The target was the ATP-binding protein of a branched-chain amino acid transport system: MSAAGTLDERYQKQRTLLRVDGLTAGYGAAPVLHDVRLRVRAGEIVAVLGANGAGKTTLLRTLSGLVRADRGSVVFDGEDLAGVRVEQMVRRGIAHVPEGRGVVTELTVEENLRLGGLWRRDRADAARALDEVYGLFPALAQRRASAGHQLSGGERQMLALGRALIGRPRLLLLDEPSLGLAPKVTAQIMALLRDLRDRTGLAVLLVEQNVRSALSIADEGIVLSLGRVATRNRATELRDDADLRHAYLGF

The starting design was a 90-residue minibinder: MDLSSLVNRLQRIFNSYPDVAYDFLDLLKYILLAARYGQYSKEEIDESLEVLEELSREAIERYSQDEDYDPSIESEFEDILSELKKVRDE

The site lay on a patch of target helices and loops, including R85 to R92, R101 to R121, and R163. All structures and binding effects here were model predictions, and experiments might show something different. Each mutant was compared with the reference, the best design up to that point. The first reference, the starting design, had no reliable placement on the target.

## Mutant 1: positions 27 and 69

The mutations were L to P at position 27, in helix 2, and Y to A at position 69, in a loop. Neither old residue had contacts that could be trusted. Predicted binding was essentially unchanged, and the reference stayed. The mutant also lacked a settled position, so little could be learned about either residue.

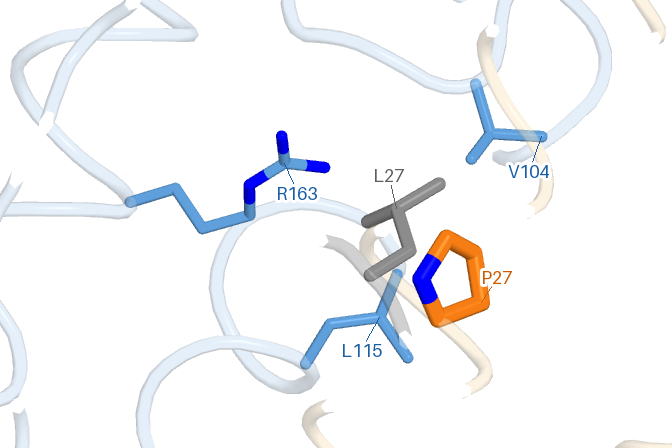
L to P at position 27 near target V104, L115 and R163, with the old side chain gray, the new one orange and target residues blue. In every panel, a dashed line is a polar contact in that particular model; the text counts only contacts that most of the models share.

## Mutant 2: position 79

In helix 4, which still had no defined partners, D became Y at position 79. This was predicted to strengthen binding, and the mutant became the reference. The binder now had a credible placement, but Y79 only grazed target R85 and E87, too little contact to explain the gain.

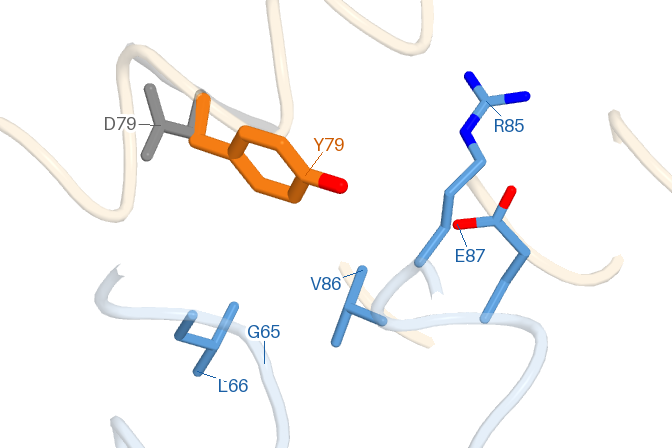
D to Y at position 79, with the binders superimposed, near target L66, R85 and E87.

## Mutant 3: position 34

Next came A to V at position 34, where helix 2 rested against target L118 and W119. The model predicted much weaker binding, so A34 stayed. The mutant could no longer be placed reliably. Branched valine may have been too bulky for this snug nonpolar contact.

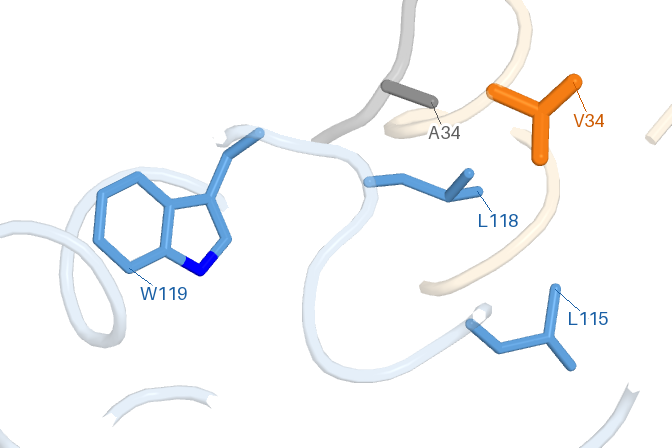
A to V at position 34 beside target L115, L118 and W119.

## Mutant 4: positions 1 and 9

This mutant combined M to H at position 1 with R to M at position 9, in helix 1. Both old residues touched target L107 and E111, with R9 forming a salt bridge to E111. The pair was predicted to weaken binding and was dropped. The placement became uncertain, perhaps through loss of the charge pair, of methionine's packing, or both.

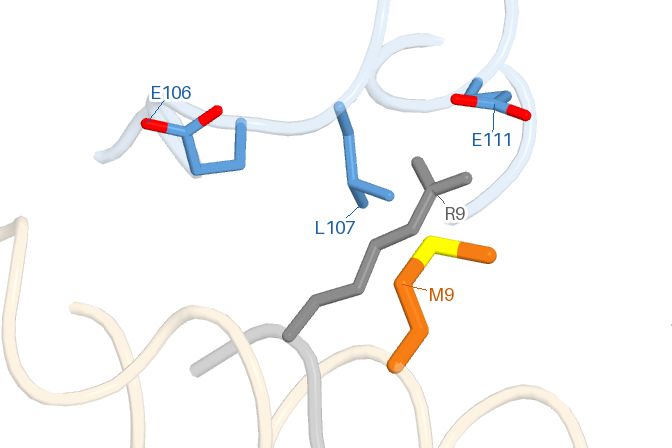
R to M at position 9 near target E106, L107 and E111.

## Mutant 5: positions 10 and 75

L became M at position 10, in helix 1, and S became R at position 75, in helix 4. L10 had leaned on target V104, while S75 had no consistent partner. Predicted binding hardly moved, and the reference was retained. Neither new residue held a contact. Binder L27 took up packing against V104, possibly offsetting that loss and a lost hydrogen bond from binder Y17 to the target V103 backbone.

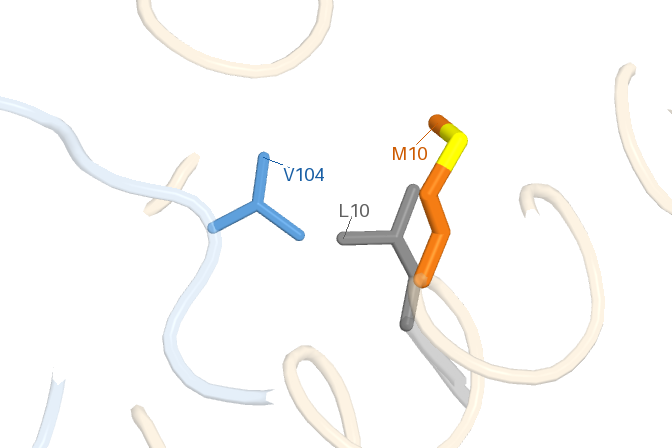
L to M at position 10 near target V104.

## Mutant 6: position 83

The mutation was E to L at position 83, a helix 4 residue with no lasting target contact. Stronger binding was predicted, making this the new reference. L83 lay against target R85, and binder Q39 gained a hydrogen bond to the target W119 backbone. Leucine probably suited the nonpolar stem of the arginine, and may also have relieved repulsion from target E87.

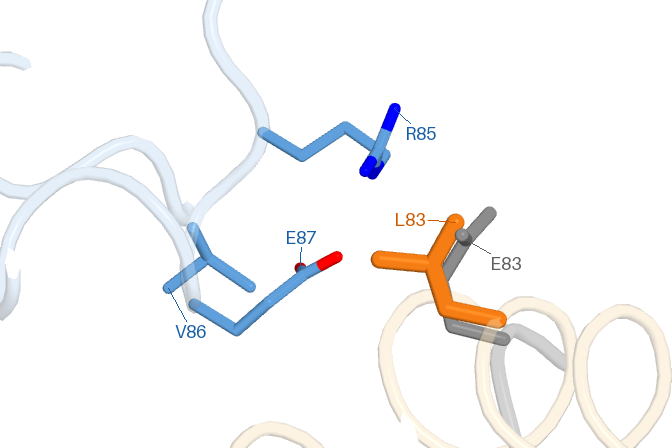
E to L at position 83 beside target R85, V86 and E87.

## Mutant 7: positions 23 and 26

In helix 2, D became S at position 23 and D became T at position 26. D23 had hydrogen-bonded to the target G102 backbone, while D26 touched target P98 and formed a salt bridge with R163. Together the mutations were predicted to strengthen binding, and both were carried forward.

The binder shifted. S23 hydrogen-bonded to the backbone of target V103 and T105, and T26 bonded to that of G102 while touching V104. Binder Y30 now hydrogen-bonded to target R163. Small, neutral hydroxyl groups plausibly fitted this loop better than carboxylates, though neither mutation was tested alone.

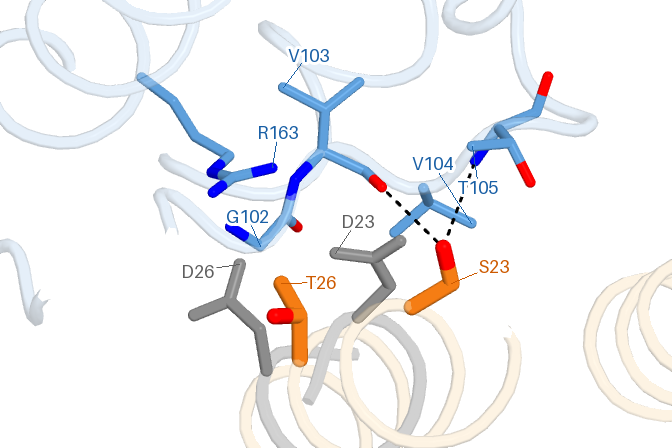
D to S at position 23 and D to T at position 26, with the binders superimposed, near target G102 to T105 and R163.

## Mutant 8: positions 79 and 83

Helix 4 received Y to D at position 79 and L to E at position 83. Y79 had rested on target L66, and L83 on target R85 and E87. Predicted binding weakened sharply, and the mutant was discarded. Neither acid kept a contact, and binder S23 and L27 lost interactions with the target loop. Removing both packing side chains may have loosened this flank.

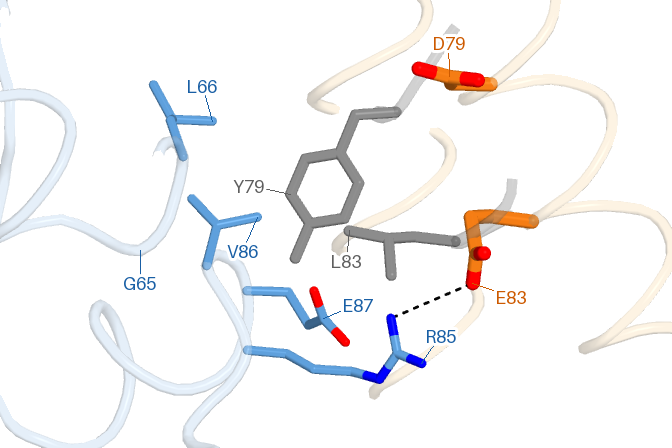
Y to D at position 79 and L to E at position 83 near target L66, R85 and E87.

## Mutant 9: position 36

R was changed to L at position 36. This helix 2 arginine had formed a salt bridge with target E87, while lying near the positive target R85. The mutation was predicted to weaken binding greatly, so R36 stayed. No dependable placement remained, suggesting that the salt bridge outweighed any repulsion from R85.

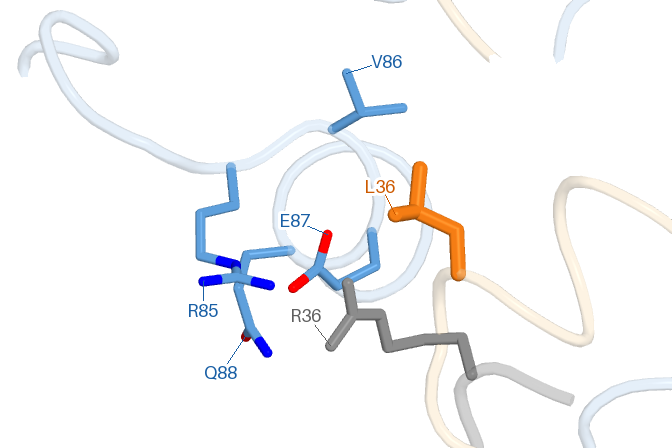
R to L at position 36 near target R85, E87 and Q88.

## Mutant 10: positions 20 and 79

Here V to R at position 20, in helix 2, accompanied Y to D at position 79. V20 had no regular partner, and Y79 lay against target L66. The combination was predicted to strengthen binding and became the reference.

R20 formed a salt bridge with target E106, D79 touched target V86, and binder K86 paired with target E87. The new charge pairs may have driven the gain. Tyrosine was evidently dispensable in this setting, which hinted that losing L83 had mattered in mutant 8.

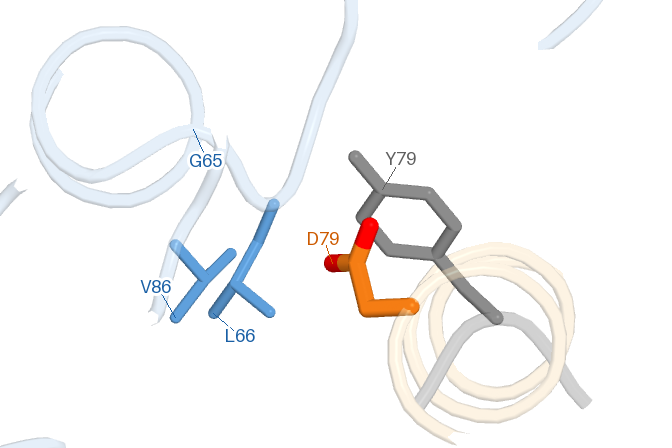
Y to D at position 79 near target G65, L66 and V86.

## Mutant 11: position 33

In helix 2, L became Q at position 33, where leucine had contacted target E87 and W119. The prediction was for weaker binding, and the reference stood. Q33 touched target E87 and V90 but no longer W119. A polar amide was probably a poor match for these partly nonpolar surroundings.

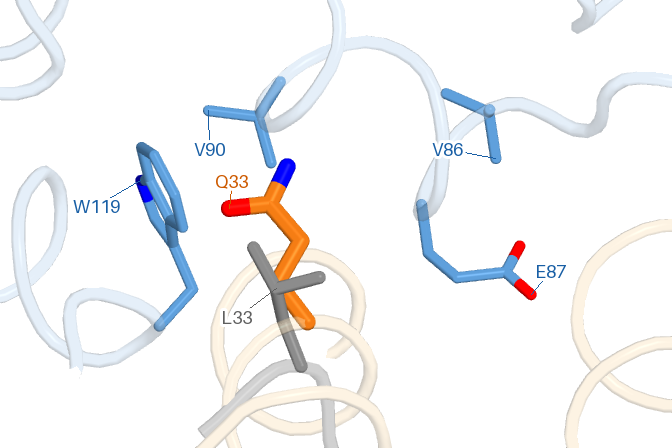
L to Q at position 33 among target E87, V90 and W119.

## Mutant 12: positions 31 and 33

The mutations were I to M at position 31 and L to P at position 33, both in helix 2. I31 had no stable target contact, whereas L33 met target E87 and W119. Binding was predicted to weaken substantially, and neither was kept. The binder moved, with M31 reaching target L115 and R163 and P33 touching only E87. Binder S23 lost its contacts with target V104 and T105, so the shift may have disrupted the fit along that loop.

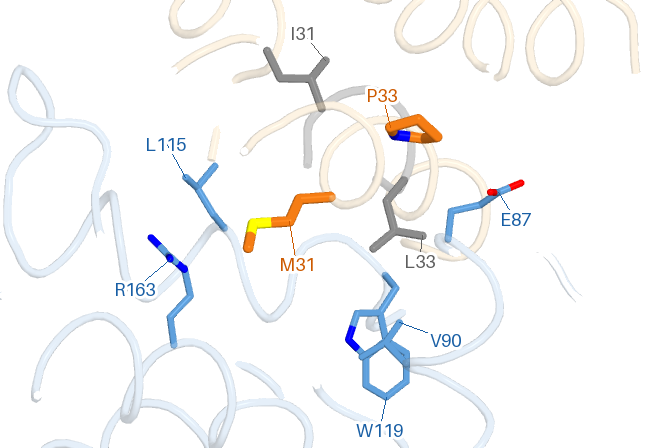
I to M at position 31 and L to P at position 33 near target E87, L115, W119 and R163.

## Mutant 13: positions 30 and 33

This time Y to H at position 30 accompanied L to P at position 33. Y30, also in helix 2, had touched target L115, G116 and R163 and hydrogen-bonded to R163. L33 still lay against target E87 and W119. The pair was predicted to strengthen binding and formed the new reference.

The binder shifted, with H30 keeping L115 and the R163 hydrogen bond, and P33 meeting target E87 and V90. Binder M1, L6 and L10 gained packing too. The smaller ring may have let the helix settle differently. Proline usually strains a helix, and its opposite outcomes here and in mutant 12 suggested that the accompanying mutation mattered.

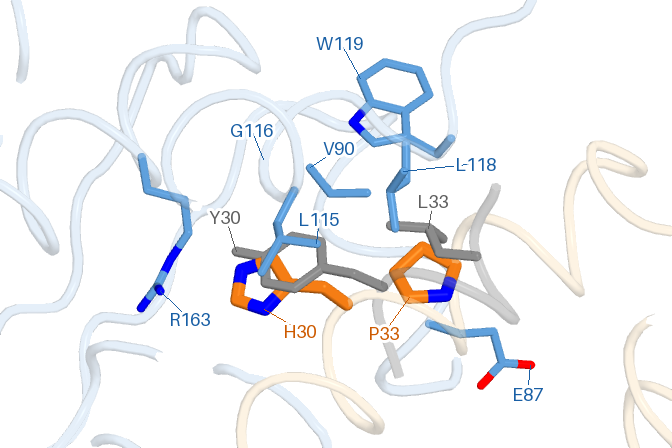
Y to H at position 30 and L to P at position 33 near target E87, V90, L115 and R163.

## Mutant 14: positions 22 and 80

Y became D at position 22, in helix 2, and I became K at position 80, in helix 4. Y22 had lain against target R101, while I80 just brushed target L66. Weaker binding was predicted, leaving the reference in place. Neither replacement held a contact. Aspartate might have been too short to replace the ring against R101, although K80 could have shared the blame.

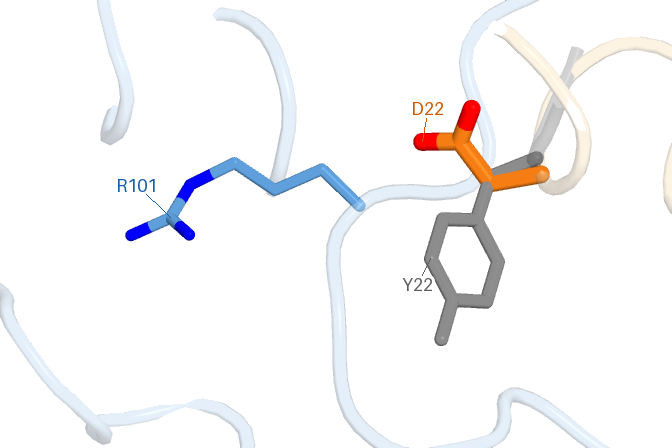
Y to D at position 22 beside target R101.

## Mutant 15: position 26

T was changed to Y at position 26, where threonine had nestled against target V104. The mutation was predicted to weaken binding severely and was rejected. Y26 touched target P98, G102 and R163 and hydrogen-bonded to the H96 backbone. However, the binder moved, and its L6, L10 and N15 lost packing. The large ring probably gained local contacts at the expense of the wider fit.

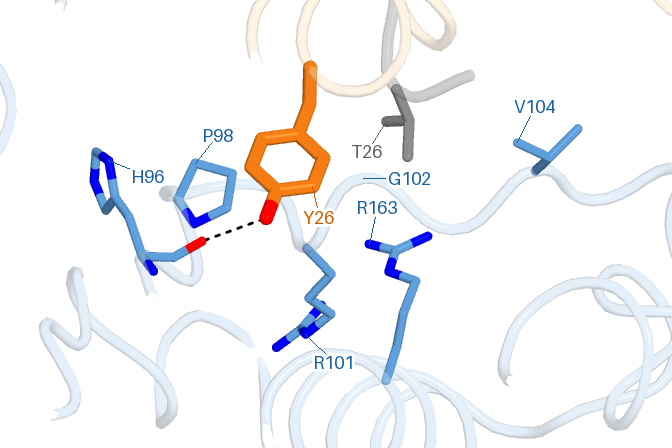
T to Y at position 26 near target H96, P98, G102, V104 and R163.

## The design and its target

The best design overall was mutant 13: MDLSSLVNRLQRIFNSYPDRAYSFLTLLKHILPAARYGQYSKEEIDESLEVLEELSREAIERYSQDEDYDPSIESEFEDILSLLKKVRDE

It carried R20, S23, T26, H30, P33 and L83, with position 79 back at its original D. Its interface was modelled with confidence, and its predicted binding was far stronger than the starting design's.

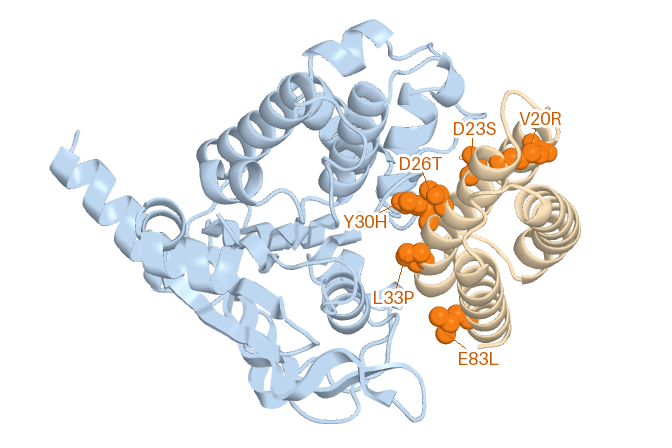
The final complex, with the target pale blue, the binder pale orange and side chains that differ from the start as orange spheres.

The predictions favored an interface carried by helix 2, supported by helices 1 and 4. They favored arginines at binder positions 9, 20 and 36, facing target E111, E106 and E87, with position 36 the best established. Small hydroxyl side chains at binder positions 23 and 26 suited the target's G102 to T105 loop, and a small alanine at 34 suited target L118. Rings at binder positions 22 and 30 met target R101 and R163. Position 33 took leucine, or proline when paired with H30. Leucine was preferred at 83, although it held no contact in the final model.

The predictions argued against added bulk at positions 26 and 34, a polar amide at 33, loss of the positive charge at 36, and acids at both 79 and 83.